# Substitutions in an antibody Fv against a DUF2007 domain-containing protein

The target, a DUF2007 domain-containing protein from Candidatus Roizmanbacteria (possibly a single domain of it): MLKKIKREFRKQLKLVKKFSDRIEAELAKEILEAYHINAYMFRNYFGQVTAIFVNPYDYARATQVLNLTR

The starting antibody Fv: VH: QVQLVQSGAEVKKPGASVKVSCKASGYNFKVRILHWVRQAPGQGLEWMGRIFYQLGLTKYAPRLQDRVTMTRDTSTSTVYMELSSLRSEDTAVYYCARLRFSSGTSYWGQGTTVTVSS VL: DVVMTQSPLSLPVTLGQPASISCKSSQSVLSSNGNNYLHWFQQRPGQSPRRLIYKASNRDSGVPDRFSGSGSGTDFTLKISRVEAEDVGVYYCMQNLHLPATFGQGTRLEIK

Co-folded model of the target and the binder:
């Protein structure tokens, strides 16, 4: 039940960026939240990659915000 | 345990500038956001601005924008707040704070008293 | 600037009794993302501020469960279910949806 609900929720989201360094993923989430964009962290099966997802309506703005870090 | 340690008290004359430091201990600053808040004697709290430590990106309160500068030194895990053209109404305790809005984690510096007097 | 208005400004309370502090914002602090960017802080005498509640209703780590926040949009409430001596201090609400972030004027809580 809980795992199925989490999987279904993630399917409603759009991937913004993947990170191999969890600290970098936490930064991305914190930056997005500072711009009032809900950001969600998901780790892969082995915990080696952390991905940041947002609601589809925030995708363009989230991408623009994270491009400020380039 | 994370601590934010600020520089010591300052006494300044009107027209001068002050630069307050805030250094983290036990805390990875690598990609963090810090806020500056001040409190005049007997008064409430006033938000001054924030800085993205890793990026050096800033956002300032508009009424202070022309006088405040926030910077960081990545080699020393330190952020700075500089306020120029000081006036007596700038007399306050200045705090740096780590305020996360995605979690229940927050930390405050001990405060730095800045006194501006003729 | 968004004006945050607290009431009451002075709140004497009998030890062990409940307390309630109101905060009203001049503009909605409810974001299109569904979050209310309204936060509560406590400042004990002679100390740095401490955050109690973030995003209207979420307690910070280490904050006792006797503290709770509620409300949405423009009207918010901080409640203390049973006031203890250590709760003496000034309480501030704050919004950070609109630039600049702004605080309420503070509510001084004292034990009768």
């Amino acid at each position: 039940m809980l795992k199925k609900i989490k999987r279904e929720f993630r399917k409603q989201l759009k991937l913004v960026k993947k990170f191999s360094d969890r600290i970098e993923a936490e930064l991305a989430k914190e930056i997005l939240e500072a711009y009032h964009i809900n950001a969600y962290m998901f780790r892969n099966y082995f915990g080696q990659v952390t991905a940041i997802f947002v609601n589809p309506y925030d995708y363009a703005r989230a991408t623009q915000v994270l491009n400020l870090t380039r | 345990q994370v601590q934010l340690v600020q520089s010591g008290a300052e006494v300044k004359k009107p027209g001068a500038s002050v630069k307050v430091s805030c250094k983290a201990s036990g805390y990875n600053f690598k990609v963090r956001i810090l806020h500056w808040v001040r409190q005049a004697p007997g008064q409430g709290l006033e938000w001054m601005g924030r800085i993205f430590y890793q990026l050096g990106l800033t956002k300032y309160a508009p009424r202070l924008q022309d006088r405040v500068t926030m910077t960081r030194d990545t080699s020393t895990s330190t952020v700075y707040m500089e306020l120029s053209s000081l006036r007596s109404e700038d007399t306050a305790v200045y705090y740096c704070a780590r305020l996360r809005f995605s979690s229940g984690t927050s930390y405050w510096g001990q405060g730095t008293t800045v006194t501006v007097s003729s | 600037d968004v004006v945050m208005t607290q009431s009451p400004l002075s709140l004497p309370v009998t030890l062990g009794q409940p307390a309630s502090i109101s905060c009203k914002s001049s503009q909605s602090v409810l974001s299109s993302n569904g979050n209310n960017y309204l936060h509560w802080f406590q400042q004990r005498p002679g100390q740095s501020p401490r955050r109690l509640i973030y995003k209207a209703s979420n307690r910070d780590s280490g904050v006792p469960d006797r503290f709770s926040g509620s409300g949405s949009g423009t009207d918010f409430t901080l409640k203390i279910s049973r006031v203890e001596a250590e709760d003496v201090g000034v309480y501030y609400c704050m919004q950070n949806l609109h630039l600049p972030a702004t605080f309420g004027q503070g509510t001084r809580l004292e034990i009768k």

The site centred on a target helix carrying acidic E24, E30 and E33, basic K29, and the more hydrophobic L27, I31, A34 and Y35. It continued into the loop at H36, I37 and N38, and included helical V65 and L66 and the tail from L68 to R70.

Every structure and binding outcome here came from prediction, and none was measured. Antibody residues are labelled HC (heavy chain) or LC (light chain), and unlabelled residues belong to the target. Numbering is sequential along each chain and follows no antibody scheme. Each design was made from the best sequence so far, called the parent sequence.

## HC R32S

With HC R32S in CDR-H1, predicted binding to the target was enhanced. The starting antibody could not be placed reliably on the target, so the arginine had no contacts to interpret, and the serine made no consistent contact in this model. The gain may have come from removing a long side chain that obstructed docking, although the contacts did not show this. The design became the parent sequence.

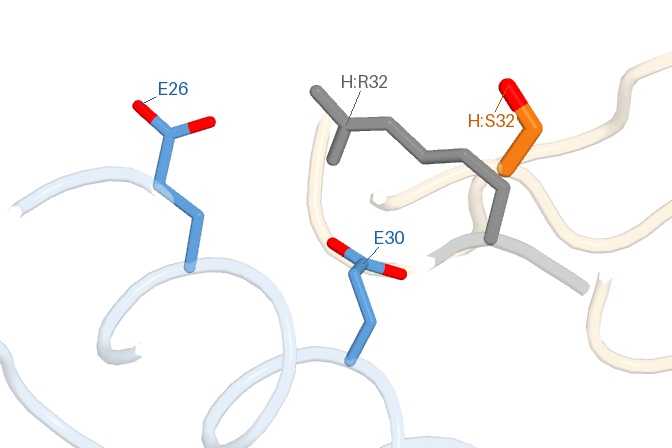
HC R32S, with the old side chain in gray, the new one in orange, and target residues E26 and E30 in blue. These views use one predicted model apiece and draw its polar contacts as dashes; the discussion ignores those that don't recur across predictions.

## LC Y37H

The LC Y37H variant was predicted to be a far weaker binder than the parent sequence. The CDR-L1 tyrosine had rested against target H36, whereas the histidine variant had no dependable binding mode. The smaller, more polar imidazole probably could not replace the packing surface of the tyrosine ring. Tyrosine was kept.

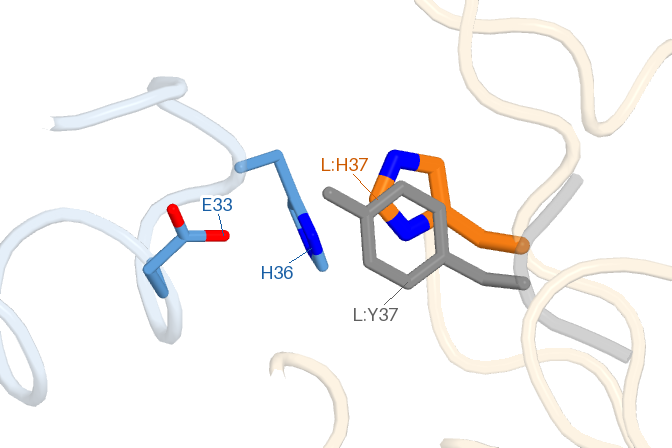
LC Y37H with target residues E33 and H36.

## HC S102I

By prediction, HC S102I left the antibody binding less tightly. This CDR-H3 serine had hydrogen-bonded to E30 and lain against E33, and with isoleucine the docking became uncertain. A branched hydrocarbon was probably too bulky and too nonpolar for a spot between glutamates. The substitution was dropped.

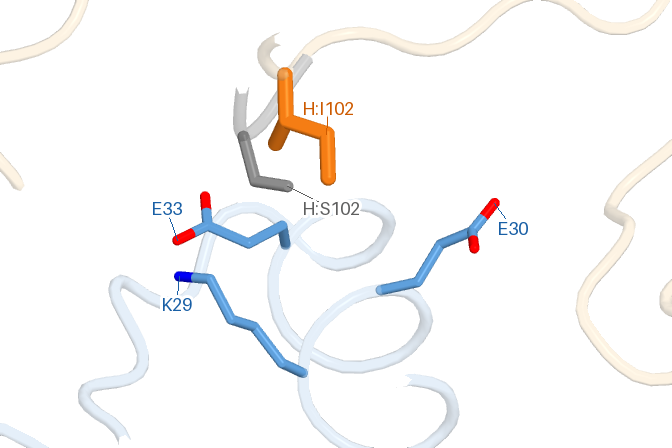
HC S102I with target residues K29, E30 and E33.

## HC K30R

Modelling placed HC K30R level with the parent sequence. Lysine and arginine did the same job at this CDR-H1 position, each packing against I23 and forming a salt bridge with E24. Both offer an aliphatic stem ending in a positive charge, which seemed to matter more than the shape of the tip. Lysine stayed.

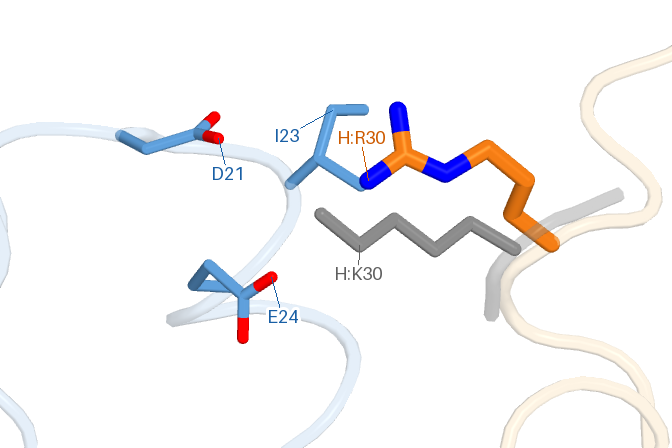
HC K30R with target residues D21, I23 and E24.

## HC I33K

The HC I33K design was computed to bind about as strongly as the parent sequence. The CDR-H1 isoleucine had only grazed E30 and A34. Lysine grazed A34 alone, while HC F52 gained packing against E30. Despite the nearby glutamate, the new amine formed no salt bridge, which may be why the added charge brought no benefit. It was not carried forward.

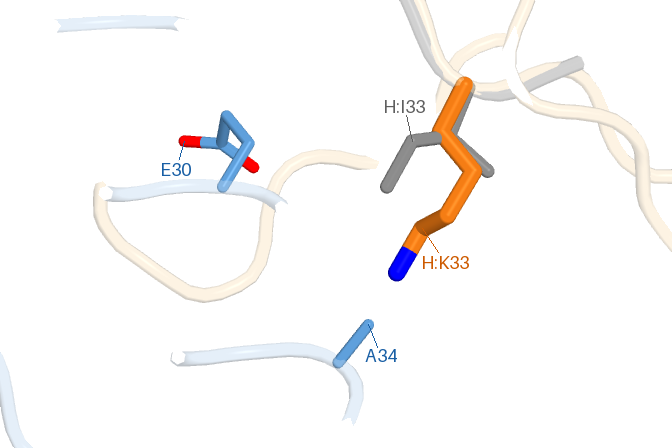
HC I33K with target residues E30 and A34.

## LC N33I

In the presence of LC N33I, predicted binding was greatly diminished. This CDR-L1 asparagine had been closely fitted to the target loop, hydrogen-bonding to the H36 backbone, packing against N38 and bonding to N38 through its own backbone. With isoleucine, no reliable complex emerged. Its side chain cannot form hydrogen bonds, and its branching may also have disturbed the close approach of the main chain. Asparagine was retained.

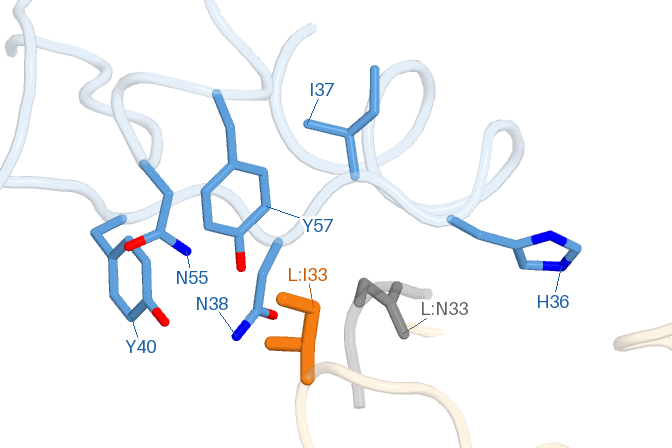
LC N33I with target residues including H36, I37 and N38.

## HC V31L

Built from the same parent sequence, HC V31L was the weaker binder in the prediction. The CDR-H1 valine had nestled among I23, E26, L27 and E30, on successive turns of the helix, but the leucine variant could not be docked with confidence. Since both residues are hydrophobic, shape was the likely problem: leucine reaches farther and may have held the loop off the helix. Valine remained.

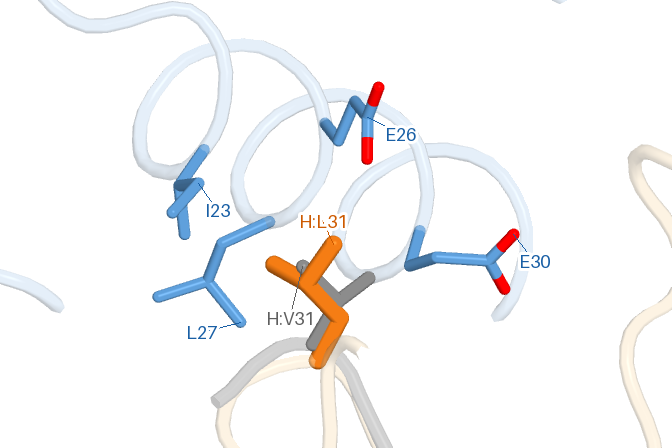
HC V31L with target residues I23, E26, L27 and E30.

## HC L55I

HC L55I was predicted to tighten binding. In CDR-H2, leucine had packed against both I31 and T69, while isoleucine kept only the T69 contact. Branching closer to the backbone may have suited the loop in this setting, but the contacts themselves did not explain the gain. The substitution joined HC R32S in the parent sequence.

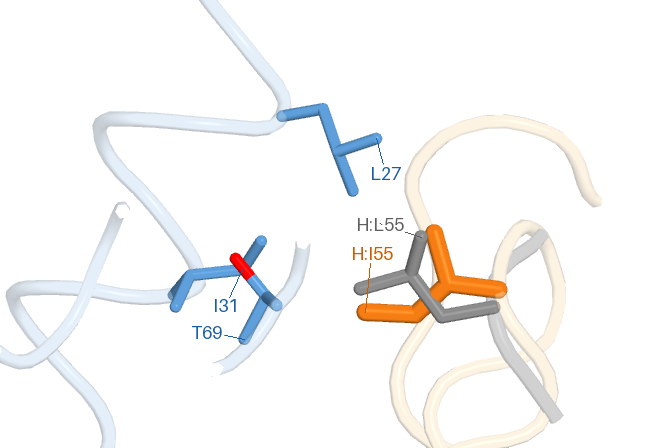
HC L55I with target residues L27, I31 and T69.

## LC K55Q

The calculation put LC K55Q on a par with the parent sequence. The CDR-L2 lysine had formed a salt bridge with E33, and glutamine made no lasting contact with the target. That ion pair apparently contributed little, as often happens when the attraction only just repays the cost of taking charges out of water. With nothing gained, lysine was kept.

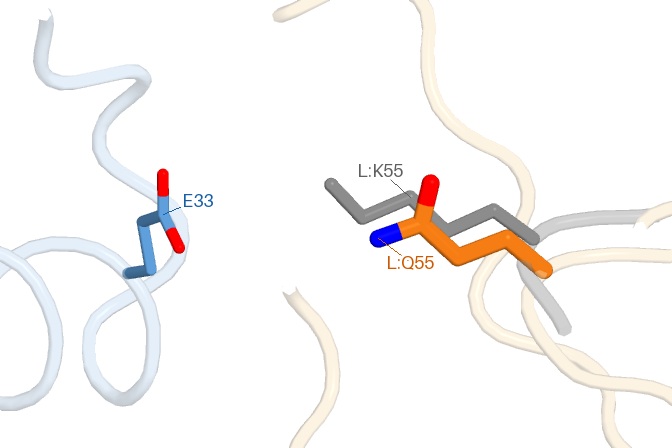
LC K55Q with target residue E33.

## HC L57V

The HC L57V design was expected to bind about as well as the parent sequence. Leucine at this CDR-H2 position had brushed Y35 and T69, and the shorter valine brushed only T69. There was presumably little packing to lose at the rim of the interface. The parent sequence was unchanged.

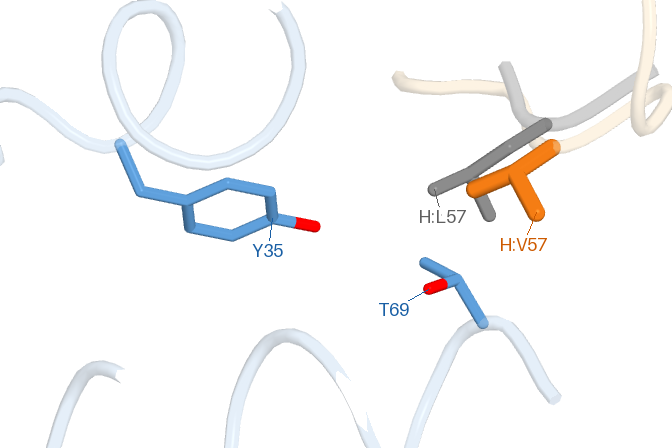
HC L57V with target residues Y35 and T69.

## HC R100K

With HC R100K, modelled binding appeared unaffected. The CDR-H3 arginine had both packed against E30 and formed a salt bridge with it, while lysine preserved only the packing. A long, positive side chain beside the glutamate may have been enough, even without a direct ion pair. Arginine stayed in place.

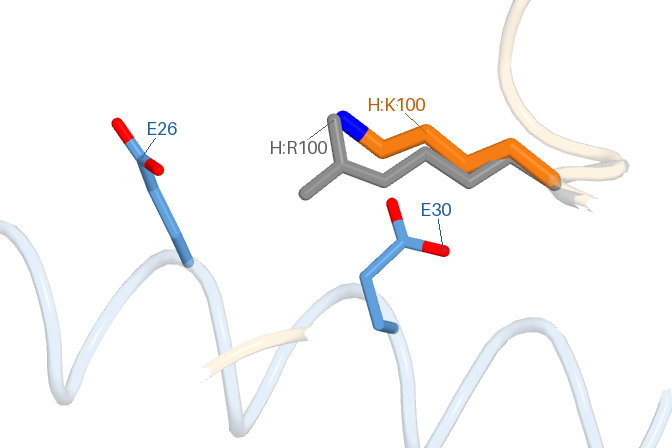
HC R100K with target residues E26 and E30.

## HC F52R

The HC F52R variant was predicted to be a stronger binder than the parent sequence. The CDR-H2 phenylalanine had lain against I31 and A34. Arginine gave up A34, kept I31 and reached the backbone of V65 with a hydrogen bond. Its chemistry plausibly suited this spot, with a stem to cover hydrophobic surface and a guanidinium group to bond to a carbonyl near the end of a helix.

Contacts also shifted elsewhere. HC I55 gained packing against L68, HC R98 formed a salt bridge with E30, and HC S102 came against K29. Meanwhile HC Q54 lost its packing against L27, and HC S102 lost its hydrogen bond to E30. The benefit may therefore have reflected a resettling of the whole interface as well as the new bond. HC F52R was carried forward.

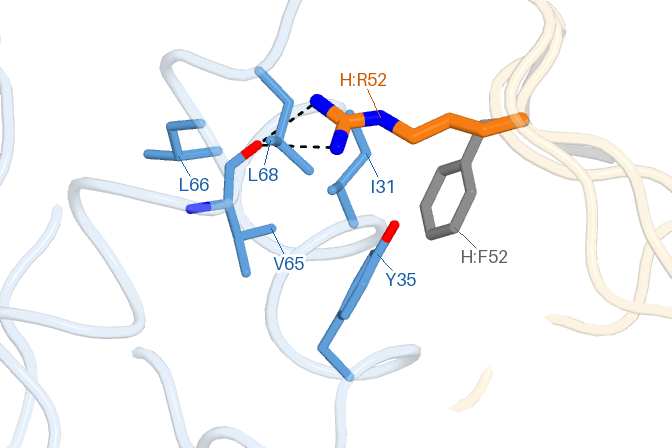
HC F52R, with the previous antibody superimposed on the new pose, and target residues I31, Y35, V65, L66 and L68.

## HC F101L

According to the prediction, HC F101L left the antibody binding more tightly. The CDR-H3 phenylalanine had made only glancing contact with E33 and A34, and leucine just skimmed E33. However, HC I33 now packed against A34. Removing a bulky ring that did little itself may have let that residue settle onto the helix. This design became the parent sequence.

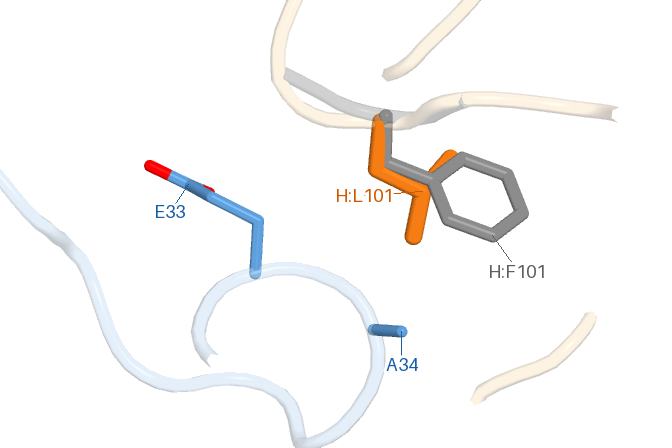
HC F101L with target residues E33 and A34.

## HC S32H

Modelling ranked HC S32H below the parent sequence. In this parent, the CDR-H1 serine was engaged with the target, hydrogen-bonding to E30 and packing against E30 and I31. Histidine packed against L27 and E30 but lost the hydrogen bond and the I31 contact, and HC K30 came away from L27. Serine had now outperformed both arginine and histidine, suggesting that a small side chain fitted best this close to the helix. Serine was retained.

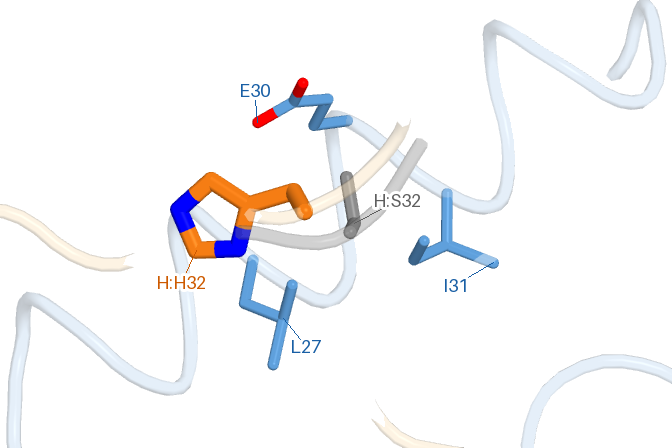
HC S32H with target residues L27, E30 and I31.

## HC I55L

HC I55L, which restored the original CDR-H2 leucine, was computed to bind about as strongly as the parent sequence. Isoleucine had packed against L68 and T69, whereas leucine only grazed N67. Elsewhere, HC K30 gained packing against I23 and HC R52 against Y35, while HC S32 lost I31 and HC I33 lost A34. These changes may have cancelled out. The earlier advantage of isoleucine thus seemed to depend on its surroundings, which had since acquired HC F52R and HC F101L. Isoleucine stayed.

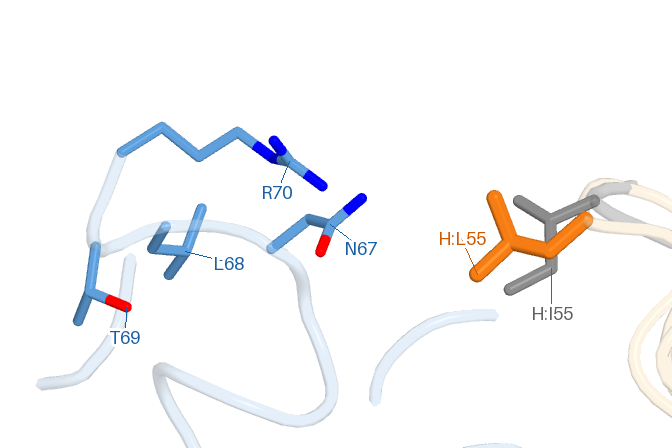
HC I55L with target residues N67, L68, T69 and R70.

## HC L57D

In the presence of HC L57D, predicted binding was essentially unchanged. The CDR-H2 leucine had lightly touched Y35, L68 and R70. Aspartate instead hydrogen-bonded to Y35, and HC R52 gained packing against the same tyrosine. The cost of partly desolvating a carboxylate may have offset these gains. Together with the valine result, this pointed to a tolerant edge position. The substitution was not adopted.

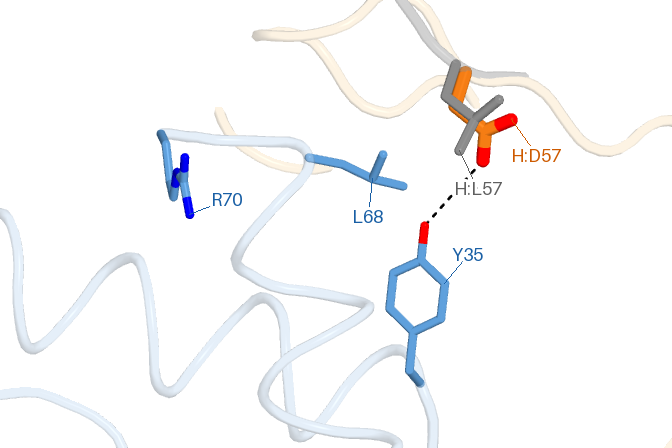
HC L57D with target residues Y35, L68 and R70.

## The design with HC R32S, F52R, L55I and F101L

The best design overall carried these four HC substitutions and an unchanged LC: VH: QVQLVQSGAEVKKPGASVKVSCKASGYNFKVSILHWVRQAPGQGLEWMGRIRYQIGLTKYAPRLQDRVTMTRDTSTSTVYMELSSLRSEDTAVYYCARLRLSSGTSYWGQGTTVTVSS VL: DVVMTQSPLSLPVTLGQPASISCKSSQSVLSSNGNNYLHWFQQRPGQSPRRLIYKASNRDSGVPDRFSGSGSGTDFTLKISRVEAEDVGVYYCMQNLHLPATFGQGTRLEIK

It was predicted to bind far better than the starting antibody and, unlike it, had a confidently modelled interface. The HC covered the acidic helix and the tail, while the LC held the loop at H36 and N38 and reached E33.

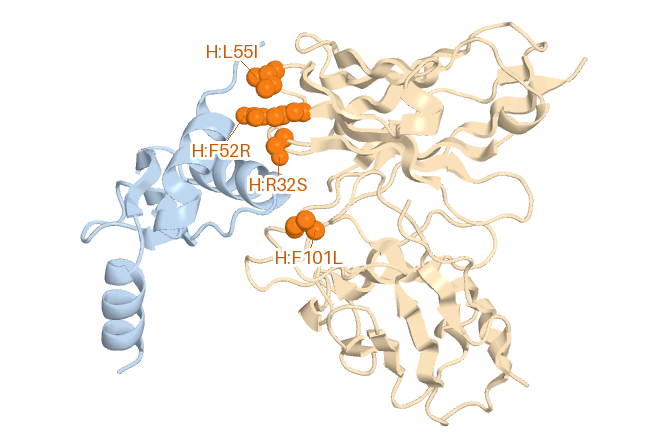
The whole final complex, with the target in pale blue, the antibody in pale orange and the side chains that differ from the start as orange spheres.

## What this target wanted from a binder

At the target loop, the predictions favored aromatic packing and well-placed hydrogen bonds. The largest losses came from replacing LC Y37, which lay against H36, and LC N33, which bonded to H36 and N38. LC N35, LC N96 and LC L97 also contacted this loop but were not varied.

Against the helix, they favored compact side chains: serine at HC 32 and HC 102, and valine at HC 31, although that valine was not among the main contacts of the final model. Leucine was preferred to phenylalanine at HC 101. Positive residues met the glutamates, with HC K30 at E24, HC R98 and HC R100 at E30, and LC K55 at E33. Even so, the salt bridge from either HC R100 or LC K55 could be given up at little predicted cost.

Between the helix and the tail, the models favored arginine at HC 52, which both covered I31 and bonded to the V65 backbone. Once the other substitutions were present, HC 55 accepted isoleucine or leucine. Changes at HC 57 and an added charge at HC 33 made little difference.

The predictions argued most clearly against adding bulk at HC 31, HC 32 or HC 102, and against giving up the asparagine and tyrosine with which CDR-L1 held the target loop.